The nanobody covered a surface made mostly of strands and loops, with a little helix at one side, where aromatic and aliphatic side chains lay among acidic and polar ones. That surface belonged to a transcription factor zinc-finger domain-containing protein from Pseudomonadota.

Target sequence: MLDERTMRDFGARDEDEQQAFLTQTWCDKCQQANLGMHTVIEYELKGVLFIEGKCTGCGEPVLTELTDDDF

Starting nanobody: QLQLVESGGGLVQAGGSLRLSCTASGSTHHMGWFRQGPGKEREFVAYIGGILGITYYADSVKGRFTISRDNAKNTLYLQMNSLKSEDTAVYYCAADKYFFFSDAVWGKGTRVTVSS

Modelled complex:
Amino acid sequence: MLDERTMRDFGARDEDEQQAFLTQTWCDKCQQANLGMHTVIEYELKGVLFIEGKCTGCGEPVLTELTDDDF
Amino acid sequence: QLQLVESGGGLVQAGGSLRLSCTASGSTHHMGWFRQGPGKEREFVAYIGGILGITYYADSVKGRFTISRDNAKNTLYLQMNSLKSEDTAVYYCAADKYFFFSDAVWGKGTRVTVSS
Repeated sequence: MLDERTMRDFGARDEDEQQAFLTQTWCDKCQQANLGMHTVIEYELKGVLFIEGKCTGCGEPVLTELTDDDF
Repeated sequence: QLQLVESGGGLVQAGGSLRLSCTASGSTHHMGWFRQGPGKEREFVAYIGGILGITYYADSVKGRFTISRDNAKNTLYLQMNSLKSEDTAVYYCAADKYFFFSDAVWGKGTRVTVSS
């Protein structure tokens, strides 16, 4: 299955909201909170919005699903 | 204003099971359980997302604890099996707009004591 994601503009969000998503993370591999993520993208997949990036500590994917309030 | 009320805590023998509940006064999305043992910092236990129900667990509870939710009842659950003395803590329910709860609403906690 090729790219089913609908890309969105993370940079269009309020700066405070951007910083919250970039810093308020859980890395399951590192088992640590708030290591942050970088190289972020925002997309919709199967009706759910995601912010995805790479853990600053280990480089593994970090995903945050968005609530309806985040639209 | 959103309010969270935990229940289900108590005294249980090591190896036993306990189910915690957290009832929210309104709709929530990112929810989780945290705990604070005697003389320790509050630590993450489990997370569940509101839409897909994606879950994460602290390594110390993986395979023993299960987080779940019933959105129709605005209720979060934590099923705790194979309890150990180190699970003794006050357990807190949390809800937040963002994933890791830096601006979260917190419950008052429910105490779990695991006797050996």

Every structure and outcome here was computed, and none was measured at the bench. Residues were numbered sequentially along each chain, without an antibody numbering scheme.

In the starting model, the binder's CDR2 backbone, from Gly50 to Leu52, hydrogen-bonded to target Glu65. Binder Phe44, Tyr56, Phe99 and Phe100 gathered around target Trp26. From the framework, binder Tyr57 and Asp59 hydrogen-bonded to target Gln31, and binder Lys62 formed a salt bridge with target Asp28. Each candidate was built on and compared with the parent sequence, meaning the best design up to that point.

S102A, in CDR3, appeared neutral for predicted binding. Serine had hydrogen-bonded to target Gln24, whereas alanine only rested against it. Binder Ile54 picked up target Phe50, while binder His30 and Gly50 each lost a contact with target Glu65. The hydroxyl seemed dispensable, or its loss was offset, and the parent sequence was kept.

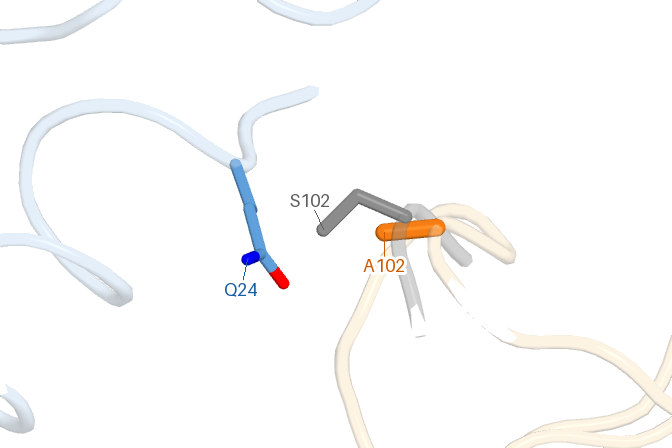
S102A beside target Gln24, with the old side chain in gray, the new one in orange and the target in blue. In every panel, a dashed line is a polar contact in that particular model; a bond that most other predictions lack is treated as absent in the text.

F100W, also in CDR3, was evaluated, and the computed verdict was neutral. Phenylalanine had lain against target Trp26 and Ala33; the larger indole kept both and reached target Gln24, Thr25 and Asn34. Binder Ile51 gained target Thr67, and binder His30 stopped packing against target Glu65. The wider footprint brought no evident advantage, so the substitution was not carried forward.

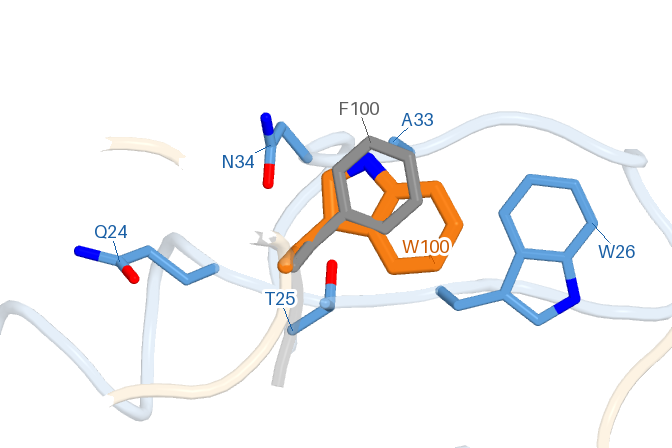
F100W among target Gln24, Thr25, Trp26, Ala33 and Asn34.

The F100I candidate was predicted to bind less strongly than the parent sequence. It could not be placed reliably on the target, so the fate of the contacts with target Trp26 and Ala33 was unknown. Since tryptophan had been tolerated, a flat ring probably suited this position better than a branched aliphatic group. Binder Phe100 stayed.

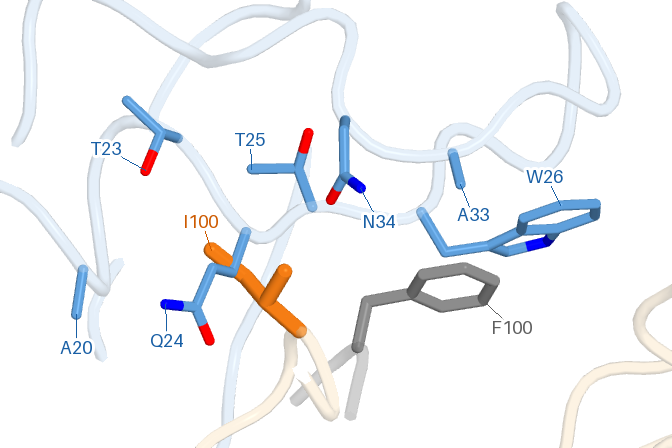
F100I laid onto the earlier design's pose, near target Gln24, Trp26, Ala33 and Asn34.

Following L52S in CDR2, predicted binding was greatly enhanced. Leucine had touched target Val48 and Phe50 while its backbone bonded to target Glu65. Serine gave up the valine, kept the other two interactions and added a side-chain hydrogen bond to that glutamate. Binder Ile54 also settled against target Phe50. A small hydroxyl donor plausibly served the carboxylate better, with the nearby isoleucine helping to cover the hydrophobic patch. This candidate became the parent sequence.

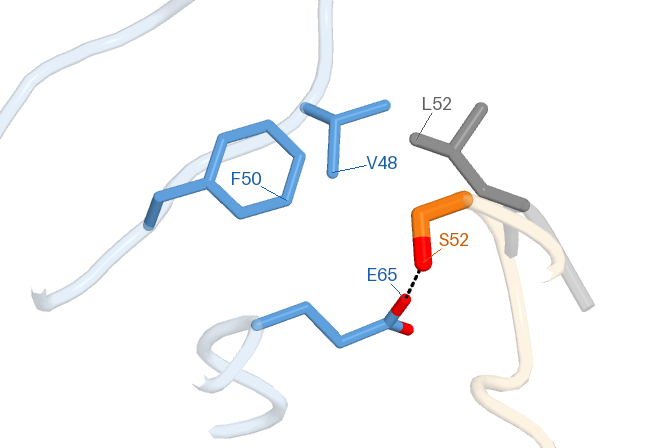
L52S with target Val48, Phe50 and Glu65.

Versus that parent sequence, the candidate pairing G49S in CDR2 with D96I in CDR3 was predicted to be the stronger binder. Binder Gly49 had only grazed target Glu65, but serine packed against it and made a hydrogen bond, and binder Ile51 closed on the same residue. Binder Asp96 had lacked a steady partner, and isoleucine merely brushed target Phe71. The new bond offered the more visible explanation, though removing a negative charge near an acidic target might also have helped. Neither substitution was tested alone, and both were carried forward.

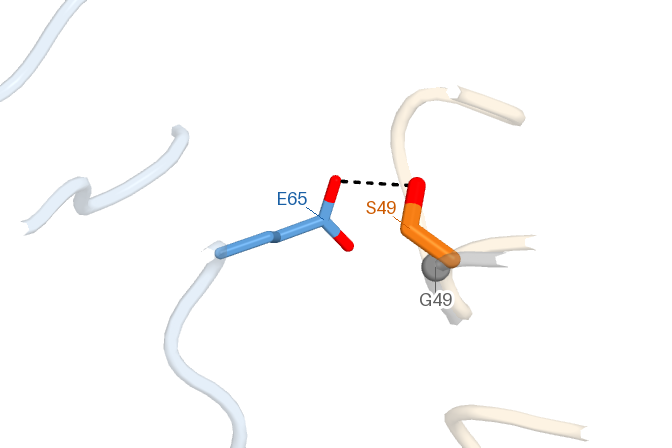
G49S next to target Glu65.

In the modelling, F99G in CDR3 appeared to compromise binding. The ring had rested on target Thr25 and Trp26, while glycine made only glancing contact with target Gln24 and Thr64. Lost aromatic packing, perhaps with a looser loop, was the likely cost. The substitution was dropped.

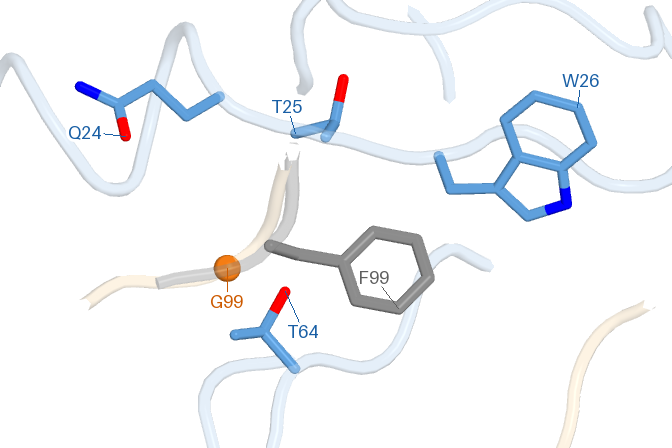
F99G with target Gln24, Thr25, Trp26 and Thr64.

Y56R, in the strand just after CDR2, was assessed, and the verdict was a predicted loss. Tyrosine had packed against target Trp26 and Asp28 and hydrogen-bonded to the backbone of target Leu63. Arginine kept only the tryptophan, and binder Ile51 lost its packing with target Glu65. Even near an aspartate, a positive charge apparently could not replace the fit of the phenol, so tyrosine remained.

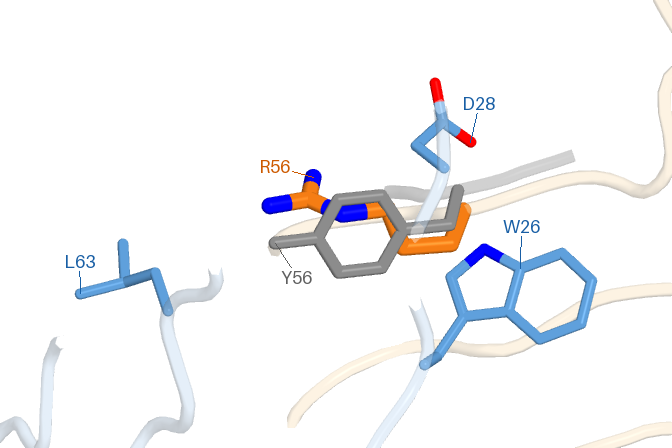
Y56R with target Trp26, Asp28 and Leu63.

The S49K candidate was expected to bind far less strongly than the parent sequence. Serine had fitted against target Glu65 and bonded to it, whereas the lysine variant yielded no dependable pose. Lysine could in principle pair with glutamate, but there was probably too little room for so long a side chain. Serine was retained.

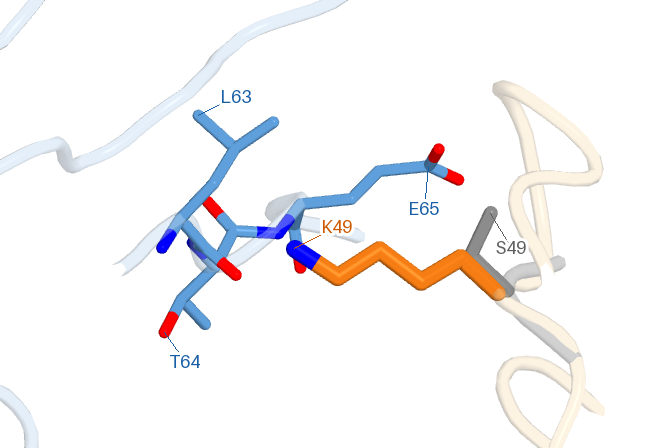
S49K superimposed on the earlier design's pose, beside target Leu63, Thr64 and Glu65.

Following Y56N, computed binding was sharply reduced. Asparagine still touched target Trp26 but lost target Asp28 and the bond to the target's Leu63 backbone. CDR3 shifted too: binder Tyr98 left target Ala20 and Phe21 for Asp69, and binder Phe99 traded target Thr25 for Phe21. The short amide seemed unable to span the distance that tyrosine bridged, and it was not kept.

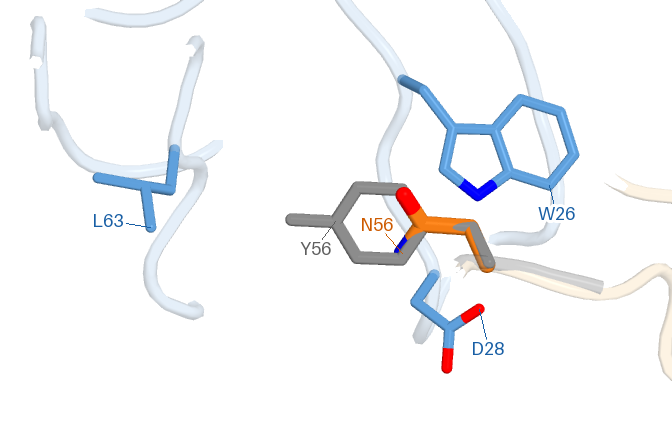
Y56N beside target Trp26, Asp28 and Leu63.

Versus the parent sequence, the S102G candidate was modelled as the stronger binder. In this background, binder Ser102 had no steady target contact, and neither did glycine. Elsewhere, binder His30 gained target Thr67 and binder Tyr98 gained target Asp70. Binder His29 lost a hydrogen bond to target Thr67, binder Ile51 moved off that threonine, and binder Phe100 left target Ala33. No direct contact explained the gain, though glycine may have let CDR3 adopt a more favorable shape. S102G joined L52S, G49S and D96I in the parent sequence.

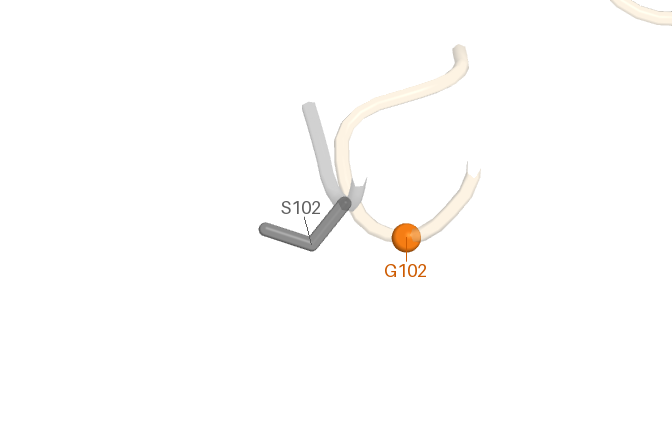
S102G with the old binder laid onto the new pose and no target residue near enough to draw.

Together, Y56F and F99E appeared to compromise predicted binding severely. In the parent sequence, binder Tyr56 bonded to the target's Leu63 backbone, and binder Phe99 now lay against target Gln24, Thr25, Trp26 and Thr64, with a backbone bond to target Asn34. The candidate gave no trustworthy pose and was discarded. One substitution removed a hydroxyl and the other swapped a ring for a carboxylate facing an acidic protein, but their effects could not be separated.

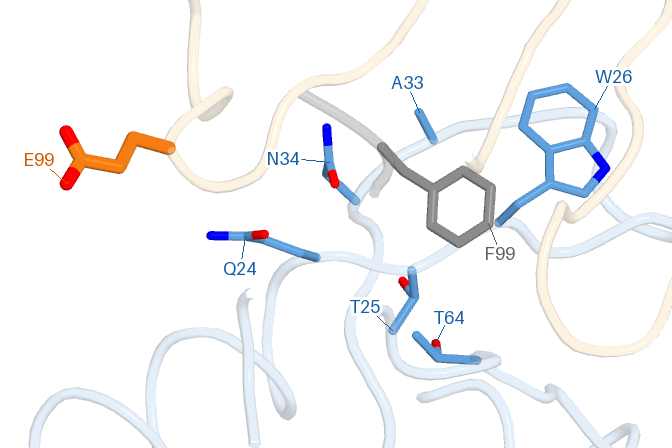
F99E laid onto the earlier design's pose, among target Gln24, Thr25, Trp26, Asn34 and Thr64.

F101Q, in CDR3, was evaluated, and the computed verdict was a large loss. Phenylalanine had covered target Ala33, while glutamine found no lasting partner. Binder Phe100 moved onto that alanine, and binder Tyr98 lost its packing against target Asp70. The size of the drop suggested that the ring also helped to organize its aromatic neighbors. Phenylalanine was kept.

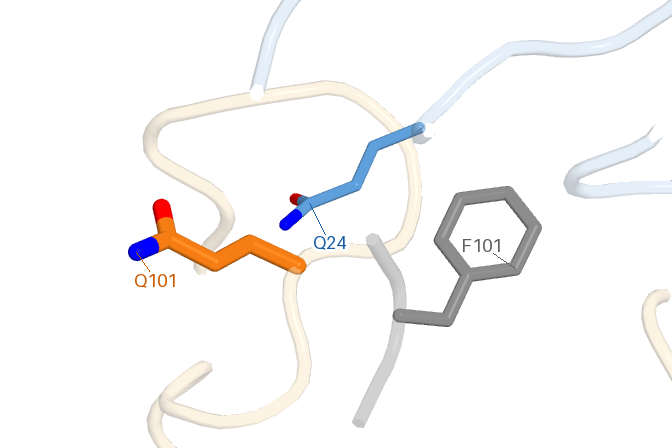
F101Q near target Gln24, with the old binder laid onto the new pose.

F99G, now made in the background containing S102G, was predicted to bind far less strongly than the parent sequence. Packing against target Gln24, Thr25, Trp26 and Thr64 and the bond to target Asn34 gave way to faint contacts with target Phe21, Gln24 and Thr64. Binder Leu2, Ala95 and Lys97 met target Phe71, while binder Tyr98 stopped packing against target Asp70. The penalty exceeded the earlier one, possibly because the ring now did more at the interface. The substitution was again rejected.

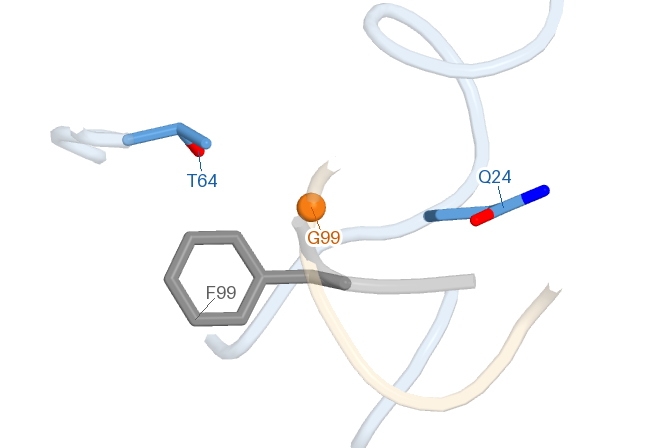
F99G near target Gln24 and Thr64, with the old binder superimposed on the new pose.

Following Y98I in CDR3, modelled binding was reduced. Tyrosine had touched target Phe21, Thr64, Leu66, Thr67 and Asp70, hydrogen-bonding to the target's Thr67 backbone and to that aspartate. Isoleucine held no steady contact, although binder Ile51 regained target Thr67. Hydrophobic character without the ring's reach or its hydroxyl seemed insufficient, and tyrosine stayed.

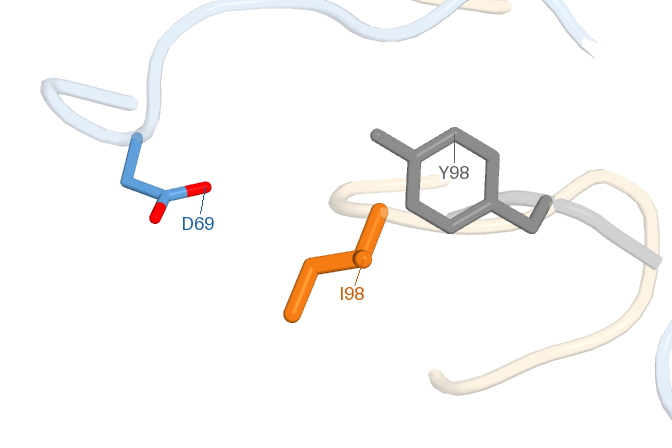
Y98I near target Asp69, with the old binder laid onto the new pose.

Versus the parent sequence, the candidate with I51T and Y98R was predicted to be much the weaker binder. Binder Ile51 had packed against target Val48 and Glu65, and binder Tyr98 had bridged target Phe21 and the loop around target Asp70. No reliable complex emerged. A smaller, more polar residue in CDR2, the loss of the CDR3 phenol, or both could have been responsible. Neither substitution was adopted.

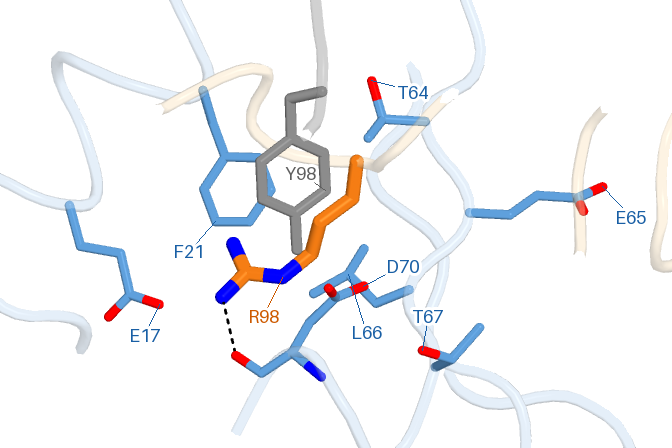
Y98R among target Phe21, Thr64, Leu66, Thr67 and Asp70.

By the calculation, Y56E appeared to weaken binding greatly. No convincing pose was found to compare with tyrosine's contacts at target Trp26, Asp28 and Leu63. Repulsion from the aspartate was plausible, but arginine and asparagine had also fared poorly, which pointed to loss of the phenol as the shared cause. The parent sequence stood.

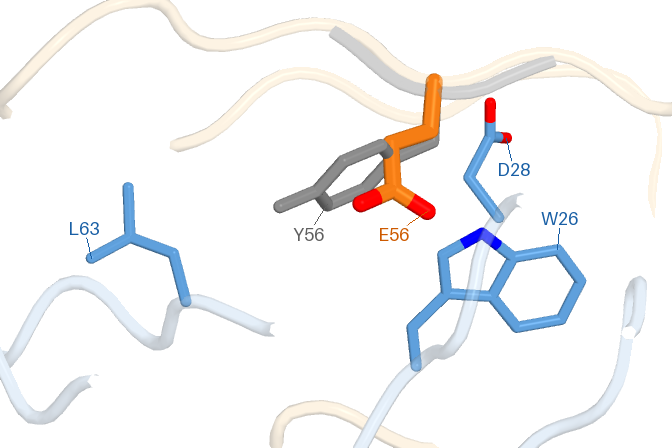
Y56E placed on the earlier design's pose, with target Trp26, Asp28 and Leu63.

F99V was assessed, and the verdict was a large predicted loss. Valine touched target Phe21 and Gln24 but gave up target Thr25, Trp26, Thr64 and the bond to target Asn34. A new backbone bond from binder Gly102 to target Gln24 did not compensate. Read alongside the glycine candidates, this suggested a need for the full ring, which was retained.

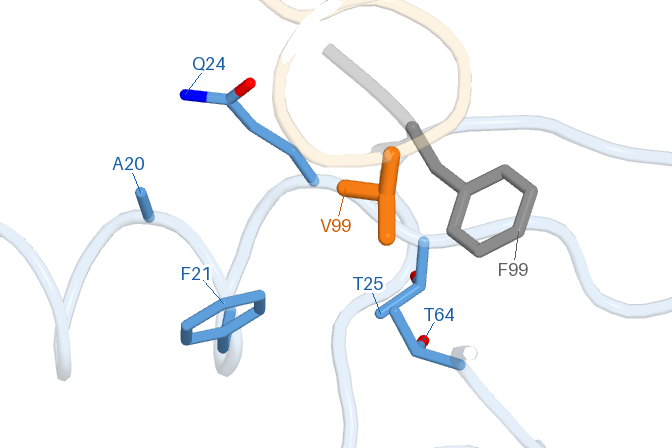
F99V near target Phe21, Gln24, Thr25 and Thr64, with the old binder laid onto the new pose.

The I54W candidate, altered in CDR2, was expected to bind much less strongly than the parent sequence. Isoleucine had sat against target Phe50, whereas tryptophan lay on target Leu63. Binder Ile51 and Tyr98 lost packing with target Glu65 and Asp70, respectively, while CDR3 gained contacts with target Gln24, Ala33 and Phe71. The bulky indole probably displaced a close-fitting arrangement, and it was not carried forward.

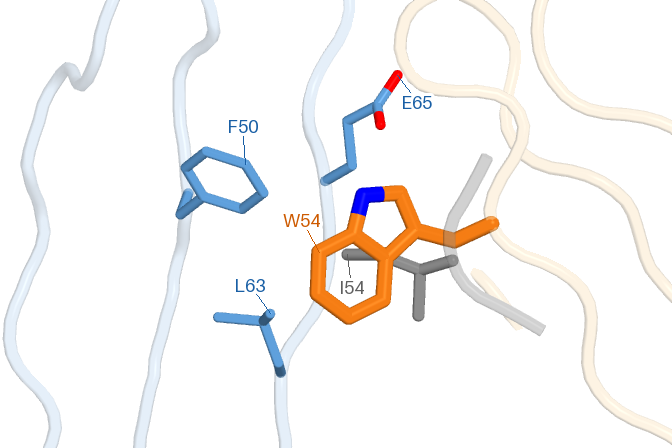
I54W with target Phe50, Leu63 and Glu65.

Following S49R, predicted binding fell steeply. Serine's snug hydrogen bond to target Glu65 was exchanged for a variant that could not be positioned with confidence. As with lysine, crowding likely outweighed any attraction between opposite charges, and serine stayed.

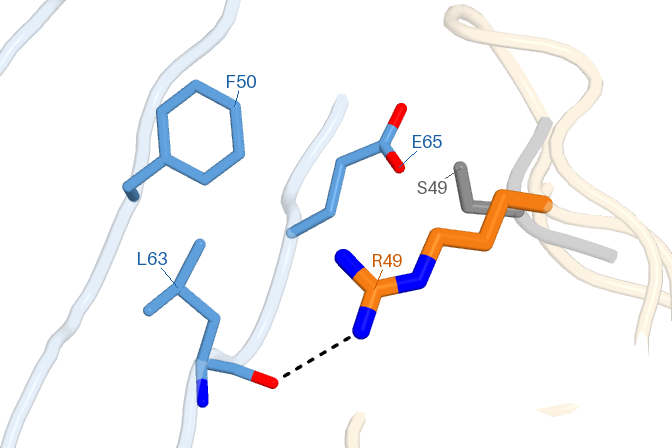
S49R laid onto the earlier design's pose, beside target Phe50, Leu63 and Glu65.

The best design overall carried G49S, L52S, D96I and S102G. It was predicted to bind far better than the starting nanobody, with moderate confidence in the modelled interface.

Final sequence: QLQLVESGGGLVQAGGSLRLSCTASGSTHHMGWFRQGPGKEREFVAYISGISGITYYADSVKGRFTISRDNAKNTLYLQMNSLKSEDTAVYYCAAIKYFFFGDAVWGKGTRVTVSS

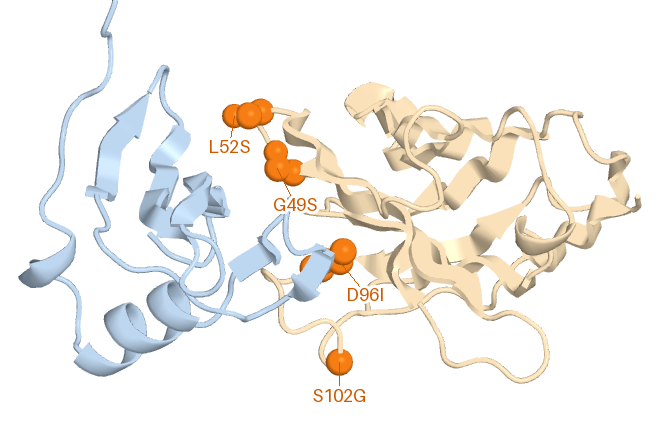
The whole final complex, with the target in pale blue, the binder in pale orange and the side chains that differ from the start as orange spheres.

Taken together, the predictions favored small hydrogen-bond donors around target Glu65, supplied by binder Ser49, Ser52 and the CDR2 backbone, with binder Ile51 and Ile54 covering target Val48 and Phe50. They favored tyrosine at binder positions 56 and 98, where packing and hydrogen bonding came together, and phenylalanine at binder positions 99 and 101, against target Trp26 and Ala33. Binder position 100 accepted either phenylalanine or tryptophan, and glycine was preferred at 102. The separate worth of binder Ile96 and of the framework contacts with target Gln31 and Asp28 through binder Asp59 and Lys62 remained untested. On the binder, the predictions argued against long basic residues at 49, tryptophan's bulk at 54, and removal of any ring at 56 or from 98 to 101. Although the target was acidic, every candidate that introduced lysine or arginine fared worse, so fit and well-placed hydroxyls seemed to count for more than opposite charge.